Client: The target is bacterial 5-hydroxyisourate hydrolase: MGLSTHILDLVTGMPAKGVKVSLSIDGEPAGESVTNDDGRCTDLLGARPLKAGVYRLVFHAGDYLGRSDEPPFFDVIPIDFTVTDTERHYHVPLLLSPFGYSTYRGS

The starting nanobody is: QVQLQESGGGLVQAGGSLRLSCAASERISNGLTVGWFRQGPGKEREFAAAIEWSNGYTYYADSVKGRFTISRDNDKNTVYLQMNSLKPDDTAVYYCAAITLEGIIRDSGRNYFKYWGQGTQVTVSS

The predicted pose of the binder on its target:
Amino acid sequence: MGLSTHILDLVTGMPAKGVKVSLSIDGEPAGESVTNDDGRCTDLLGARPLKAGVYRLVFHAGDYLGRSDEPPFFDVIPIDFTVTDTERHYHVPLLLSPFGYSTYRGS
Amino acid sequence: QVQLQESGGGLVQAGGSLRLSCAASERISNGLTVGWFRQGPGKEREFAAAIEWSNGYTYYADSVKGRFTISRDNDKNTVYLQMNSLKPDDTAVYYCAAITLEGIIRDSGRNYFKYWGQGTQVTVSS
Repeated sequence: MGLSTHILDLVTGMPAKGVKVSLSIDGEPAGESVTNDDGRCTDLLGARPLKAGVYRLVFHAGDYLGRSDEPPFFDVIPIDFTVTDTERHYHVPLLLSPFGYSTYRGS
Repeated sequence: QVQLQESGGGLVQAGGSLRLSCAASERISNGLTVGWFRQGPGKEREFAAAIEWSNGYTYYADSVKGRFTISRDNDKNTVYLQMNSLKPDDTAVYYCAAITLEGIIRDSGRNYFKYWGQGTQVTVSS
């Protein structure tokens, strides 16, 4: 279990469930998942070990954010990061609001 | 840990105004969202308004939109709720609450408004 994410809705204070998250590694599709009731995807790699490379997570946030009368400002949110140490876990959460987001490498 | 203290509640005639204050015990440098919630007699607690600390964007429940304004004063570590055109249905205990980065990191729970004030009563008479 080498890669995880967590989406937190900064307006409601609740996890963002039901958001599709896709993963590619060095440009090749590697996985897809949907955030659970806790706003998490911990199975993007499944049983596969981490390998070094450029990873891209794409958060498909548009349907989640589009609960108002207007189209959402954000639709897809791509985050690229480099994996070099394959012996550690990478946690890459998304703090999400309608007009801003943040990500960081968690511990 | 942040501690929150509400003030400014009271009795007001319908159509009147009140301004609530929420003072934080320490700088909200780790604060992400500060919000106001309310709980009327025999009702569940409900969202009223929120402000994101970093960018100042504000959010309102439909029931208060256009009548309530949330704002902040960074220098005083304080968030305000200006309530205009008050109606008897606005009668409630009003609570200030915060999402902080520390609270997100420490807790695996589902509600990230982890810090709450004790509440202030607002009563709107006919």

Consultant: Every structure and outcome here is a computed prediction, not a measurement.

Client: Numbering each chain sequentially, is the nanobody with S54R a better binder than the start?

Consultant: Yes, it's predicted to be better, and becomes the current lead. In CDR2, S54 has no stable contact, whereas the longer arginine reaches target S102 with a hydrogen bond.

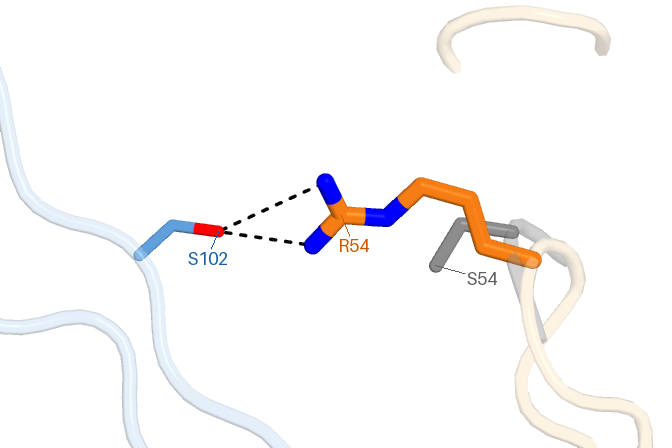
S54R beside target S102, with the old side chain gray, the new orange and target residues blue. The close-ups each come from a single predicted structure, whose polar contacts are dashed; some don't hold up in repeat predictions, and the text doesn't count them.

Client: Is binding lost with N111G?

Consultant: Yes, predicted binding declines sharply, so N111 stays. This CDR3 asparagine lies against target M14; with glycine, no reliable bound arrangement emerges. Glycine may make the loop too flexible.

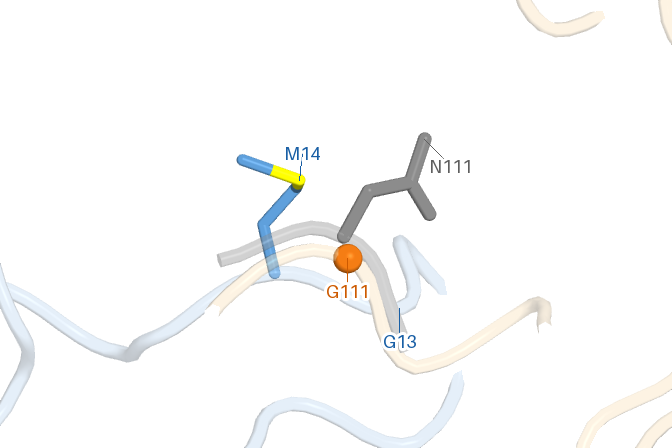
N111G with target G13 and M14.

Client: Does the F113Y design gain or lose affinity?

Consultant: It gains predicted affinity and becomes the current lead. The CDR3 ring still meets target T12 and G13, and now also touches V11 and hydrogen-bonds to its backbone, presumably through the added hydroxyl.

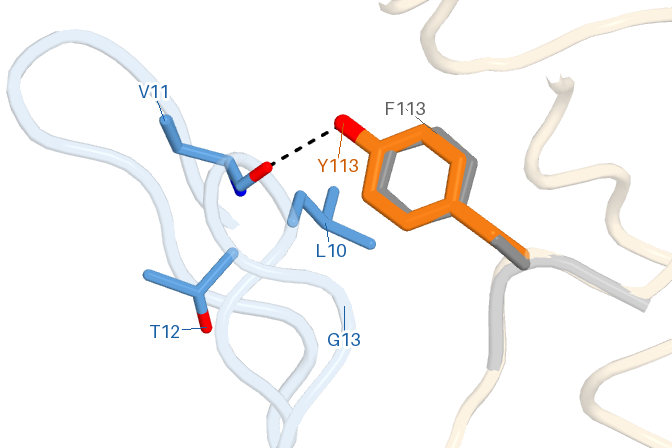
F113Y with target L10, V11, T12 and G13.

Client: Is the interaction likely to be reinforced by Y59V?

Consultant: No, it's predicted to be badly undermined, so Y59 stays. This CDR2 tyrosine covers target V11 and P98. Valine keeps only V11, although binder Y57 picks up P98. A short, beta-branched side chain may fill the space poorly.

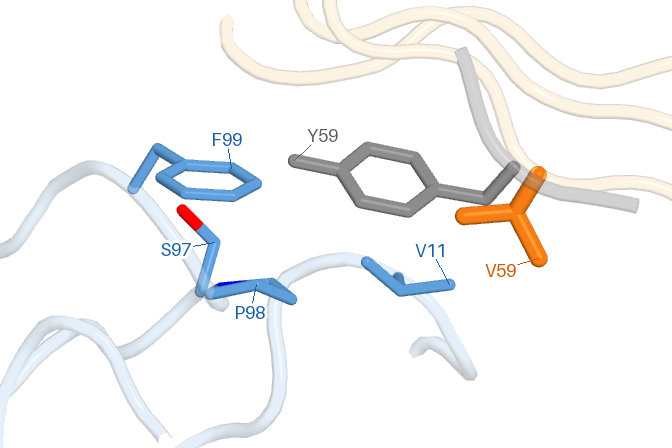
Y59V with target V11, S97, P98 and F99.

Client: Is the Y59L design a better binder than the current lead?

Consultant: No, they're predicted to be on par, and Y59 remains. Leucine also keeps only target V11; binder Y57 gains target V11 and P98, binder Y112 hydrogen-bonds to target H6, and binder Y113 loses target T12. Losing P98 therefore can't alone explain valine's result; leucine's longer reach may matter.

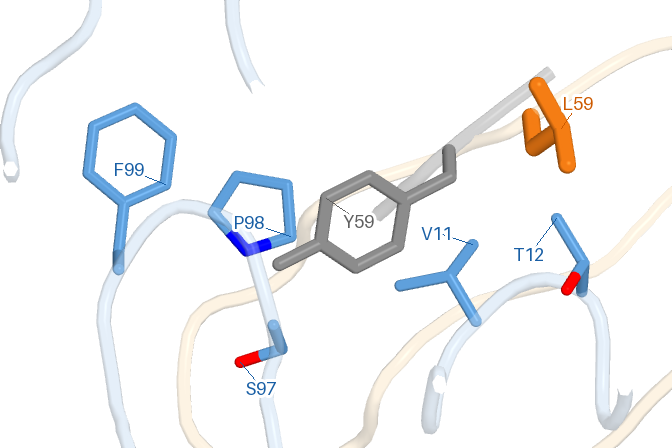
Y59L with target V11, T12 and S97 to F99.

Client: Is binding lost with T33R plus E52Y?

Consultant: Yes, modelled binding falls steeply, and neither is kept. T33 in CDR1 hydrogen-bonds to target L10's backbone, and E52 in CDR2 to target S97. The new design can't be placed reliably. Crowding is plausible, but this pair doesn't show which change is responsible.

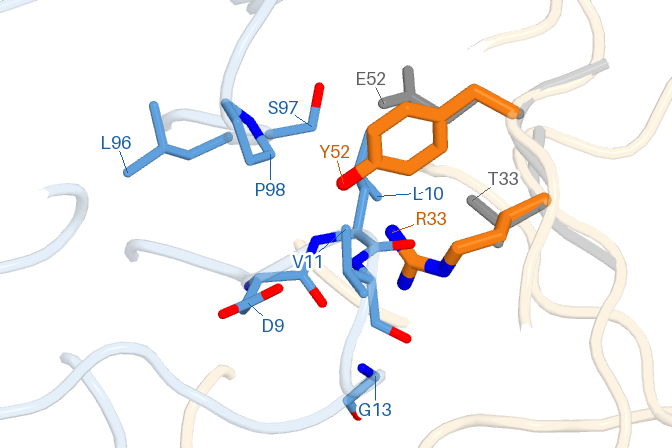
T33R and E52Y laid onto the earlier pose, near target L10, V11 and S97.

Client: Tell me whether G31L with Y112F gains or loses affinity.

Consultant: It gains predicted affinity, and both enter the current lead. CDR1 position 31 makes no lasting contact either way. In CDR3, F112 retains tyrosine's contacts with target H6, L8 and G13, including the backbone-to-backbone hydrogen bond with G13, and adds M14 and P15. The less polar ring may settle better, though neither change is isolated.

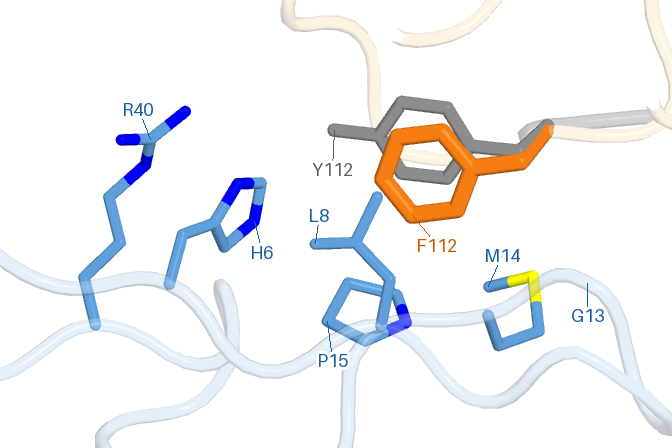
Y112F with target H6, L8, G13, M14 and P15.

Client: Is F112L likely to reinforce the interaction?

Consultant: No, it's expected to leave it as is, so F112 stays. Leucine keeps target L8, G13 and the backbone bond but gives up H6, M14 and P15, while binder I104 loses target L8. The retained contacts may be the ones that matter most.

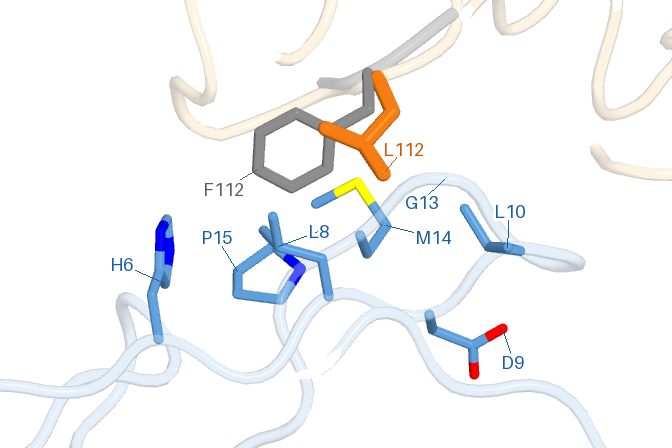
F112L with target H6, L8 and G13 to P15.

Client: Does Y57F make a better binder than the current lead?

Consultant: No, they're level in the predictions, and Y57 stays. Either ring at this CDR2 position rests against target F99, suggesting the hydroxyl contributes little.

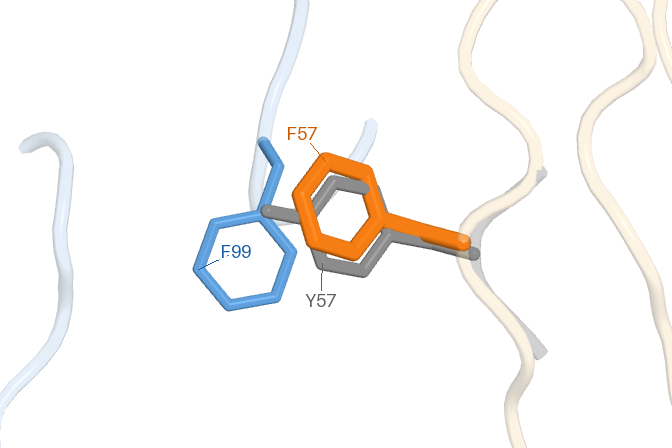
Y57F with target F99.

Client: Is binding lost with Y57W plus I104P?

Consultant: Yes, predicted binding declines, so both are dropped. Tryptophan still meets target F99. In CDR3, I104 spans target L8 and L95, while proline reaches only L95. Lost hydrophobic contact, a constrained loop or tryptophan's bulk could each contribute.

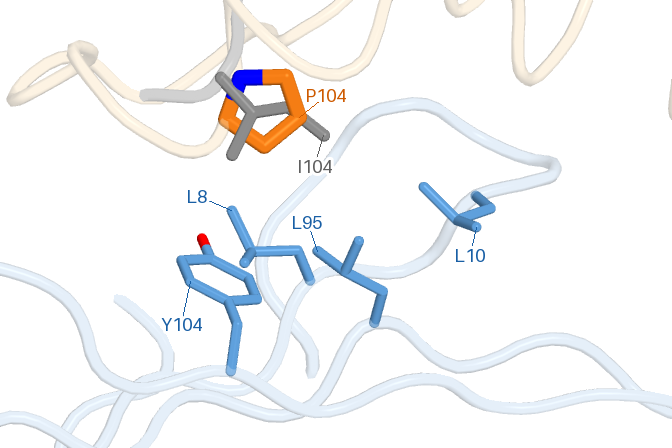
I104P with target L8, L10, L95 and Y104.

Client: Does S108E with R110L gain or lose affinity?

Consultant: It gains computed affinity, and both CDR3 changes join the current lead. S108 only grazes target R40; glutamate hydrogen-bonds to target H6, H91 and Y104 and touches L8, its carboxylate plausibly suiting those donors. R110 contacts target P15 and D37, bonding to D37's backbone and forming a salt bridge with D38; leucine simply rests against P15 and D38. Binder N111 also loses target M14. The new bonds may outweigh these losses, but the changes come together.

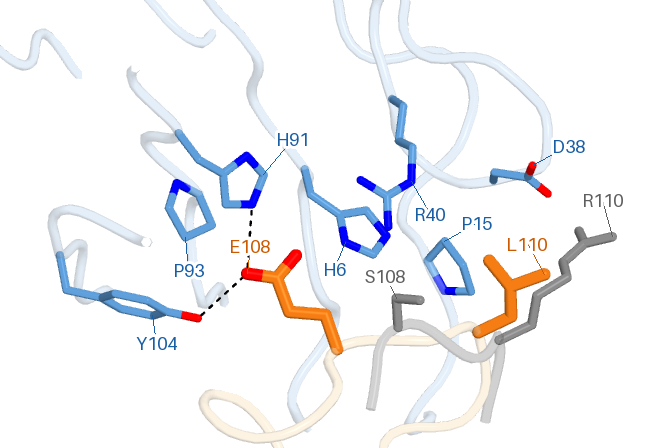
S108E and R110L with target H6, P15, D38, R40, H91 and Y104.

Client: Are E52G and L101M together likely to reinforce the interaction?

Consultant: No, they're predicted to undermine it, and neither stays. Glycine forfeits the hydrogen bond to target S97, and binder E108 loses target L8. In CDR3, methionine sits against target L95, which leucine only brushes, but that apparently doesn't compensate.

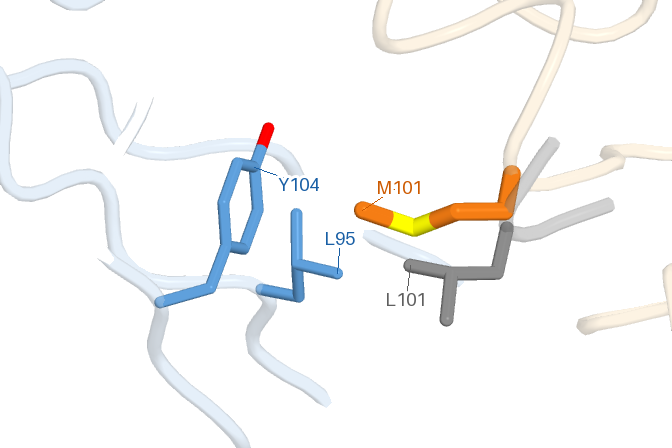
L101M with target L95 and Y104.

Client: Is the design with L32Y and E108G better than the current lead?

Consultant: No, it's a poorer binder by prediction, so it's set aside. In CDR1, tyrosine keeps leucine's contact with target L10 and adds L95, while binder N111 regains target M14. Glycine, however, loses glutamate's whole hydrogen-bond network, the likelier cause, though the pairing leaves that uncertain.

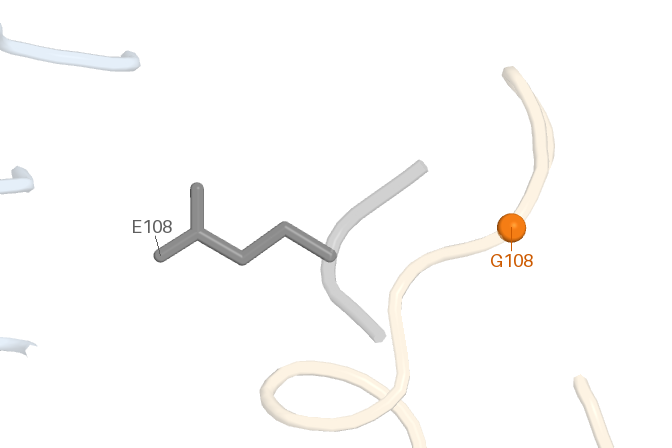
E108G, with the old binder laid onto the new pose and no target residue near enough to draw.

Client: Is binding lost with L110K?

Consultant: No, predicted binding is preserved, though L110 stays. Leucine lies against target P15 and D38; lysine merely skims those, G13 and M14, with no salt bridge. Close packing here seems dispensable.

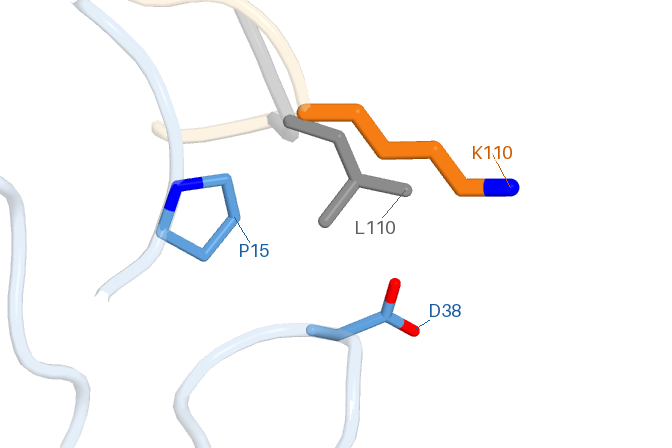
L110K with target P15 and D38.

Client: Tell me whether E52Y alone gains or loses affinity.

Consultant: It loses much of its predicted affinity, so E52 stays. Tyrosine touches target L10 and S97 but lacks the S97 hydrogen bond. Elsewhere, binder E108 loses target H6, H91 and L8, while binder N55, D107 and N111 gain contacts with target F99, R40 and M14, respectively. The bulky ring may shift the whole interface.

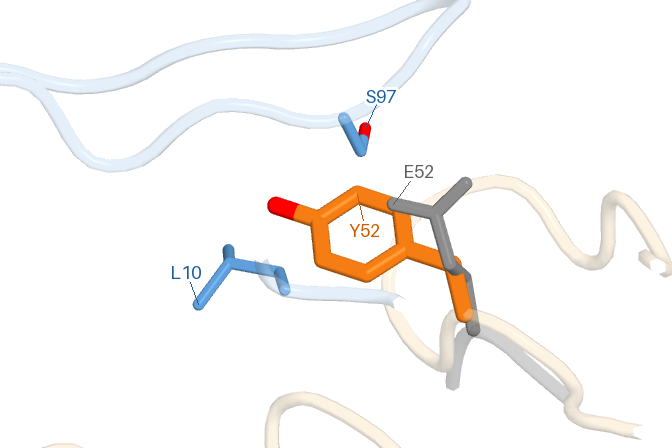
E52Y with target L10 and S97.

Client: Is the interaction likely to be reinforced by A50R?

Consultant: No, it's expected to be severely undermined, so A50 stays. This CDR2 alanine just brushes target V11, and arginine leaves no dependable pose. There is probably no room for a large charged group beside that nonpolar residue.

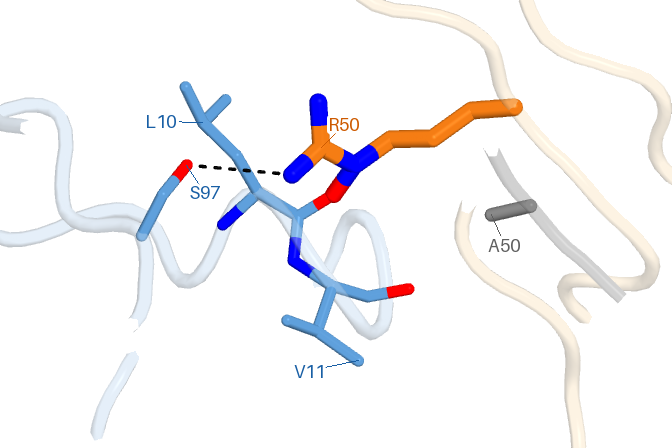
A50R with target L10, V11 and S97.

Client: Which design is best overall?

Consultant: The one carrying G31L, S54R, S108E, R110L, Y112F and F113Y. It's predicted to bind far better than the start, with a confidently modelled interface, although R54's bond to target S102 isn't among its steady contacts.

Its sequence is: QVQLQESGGGLVQAGGSLRLSCAASERISNLLTVGWFRQGPGKEREFAAAIEWRNGYTYYADSVKGRFTISRDNDKNTVYLQMNSLKPDDTAVYYCAAITLEGIIRDEGLNFYKYWGQGTQVTVSS

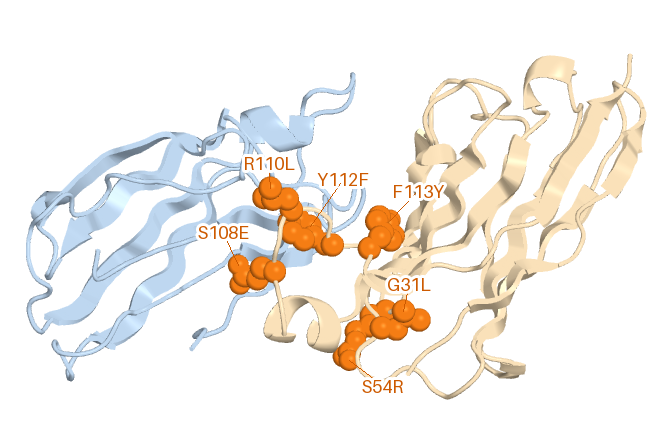
The final complex, with the target pale blue, the binder pale orange and changed side chains as orange spheres.

Client: What does this target want from a binder?

Consultant: The predictions favor hydrophobic cover: binder L32 and I99 on target L10, binder F47 and Y59 on target V11, and binder I104 across target L8 and L95. Leucine can substitute for binder Y59 or F112, and either tyrosine or phenylalanine at 57 suits target F99.

They also favor well-placed hydrogen bonds: binder T33, Y113 and the backbone of F112 to the target's backbone at L10, V11 and G13, binder E52 to target S97, and binder E108 to target H6, H91 and Y104. On the binder, arginine is preferred over serine at 54, while 110 accepts leucine or lysine.

They disfavor arginine at binder position 50, tyrosine at 52, valine at 59 and glycine at 111. Glycine at 52 or 108 and proline at 104 also look unfavorable, though that evidence comes only from paired changes.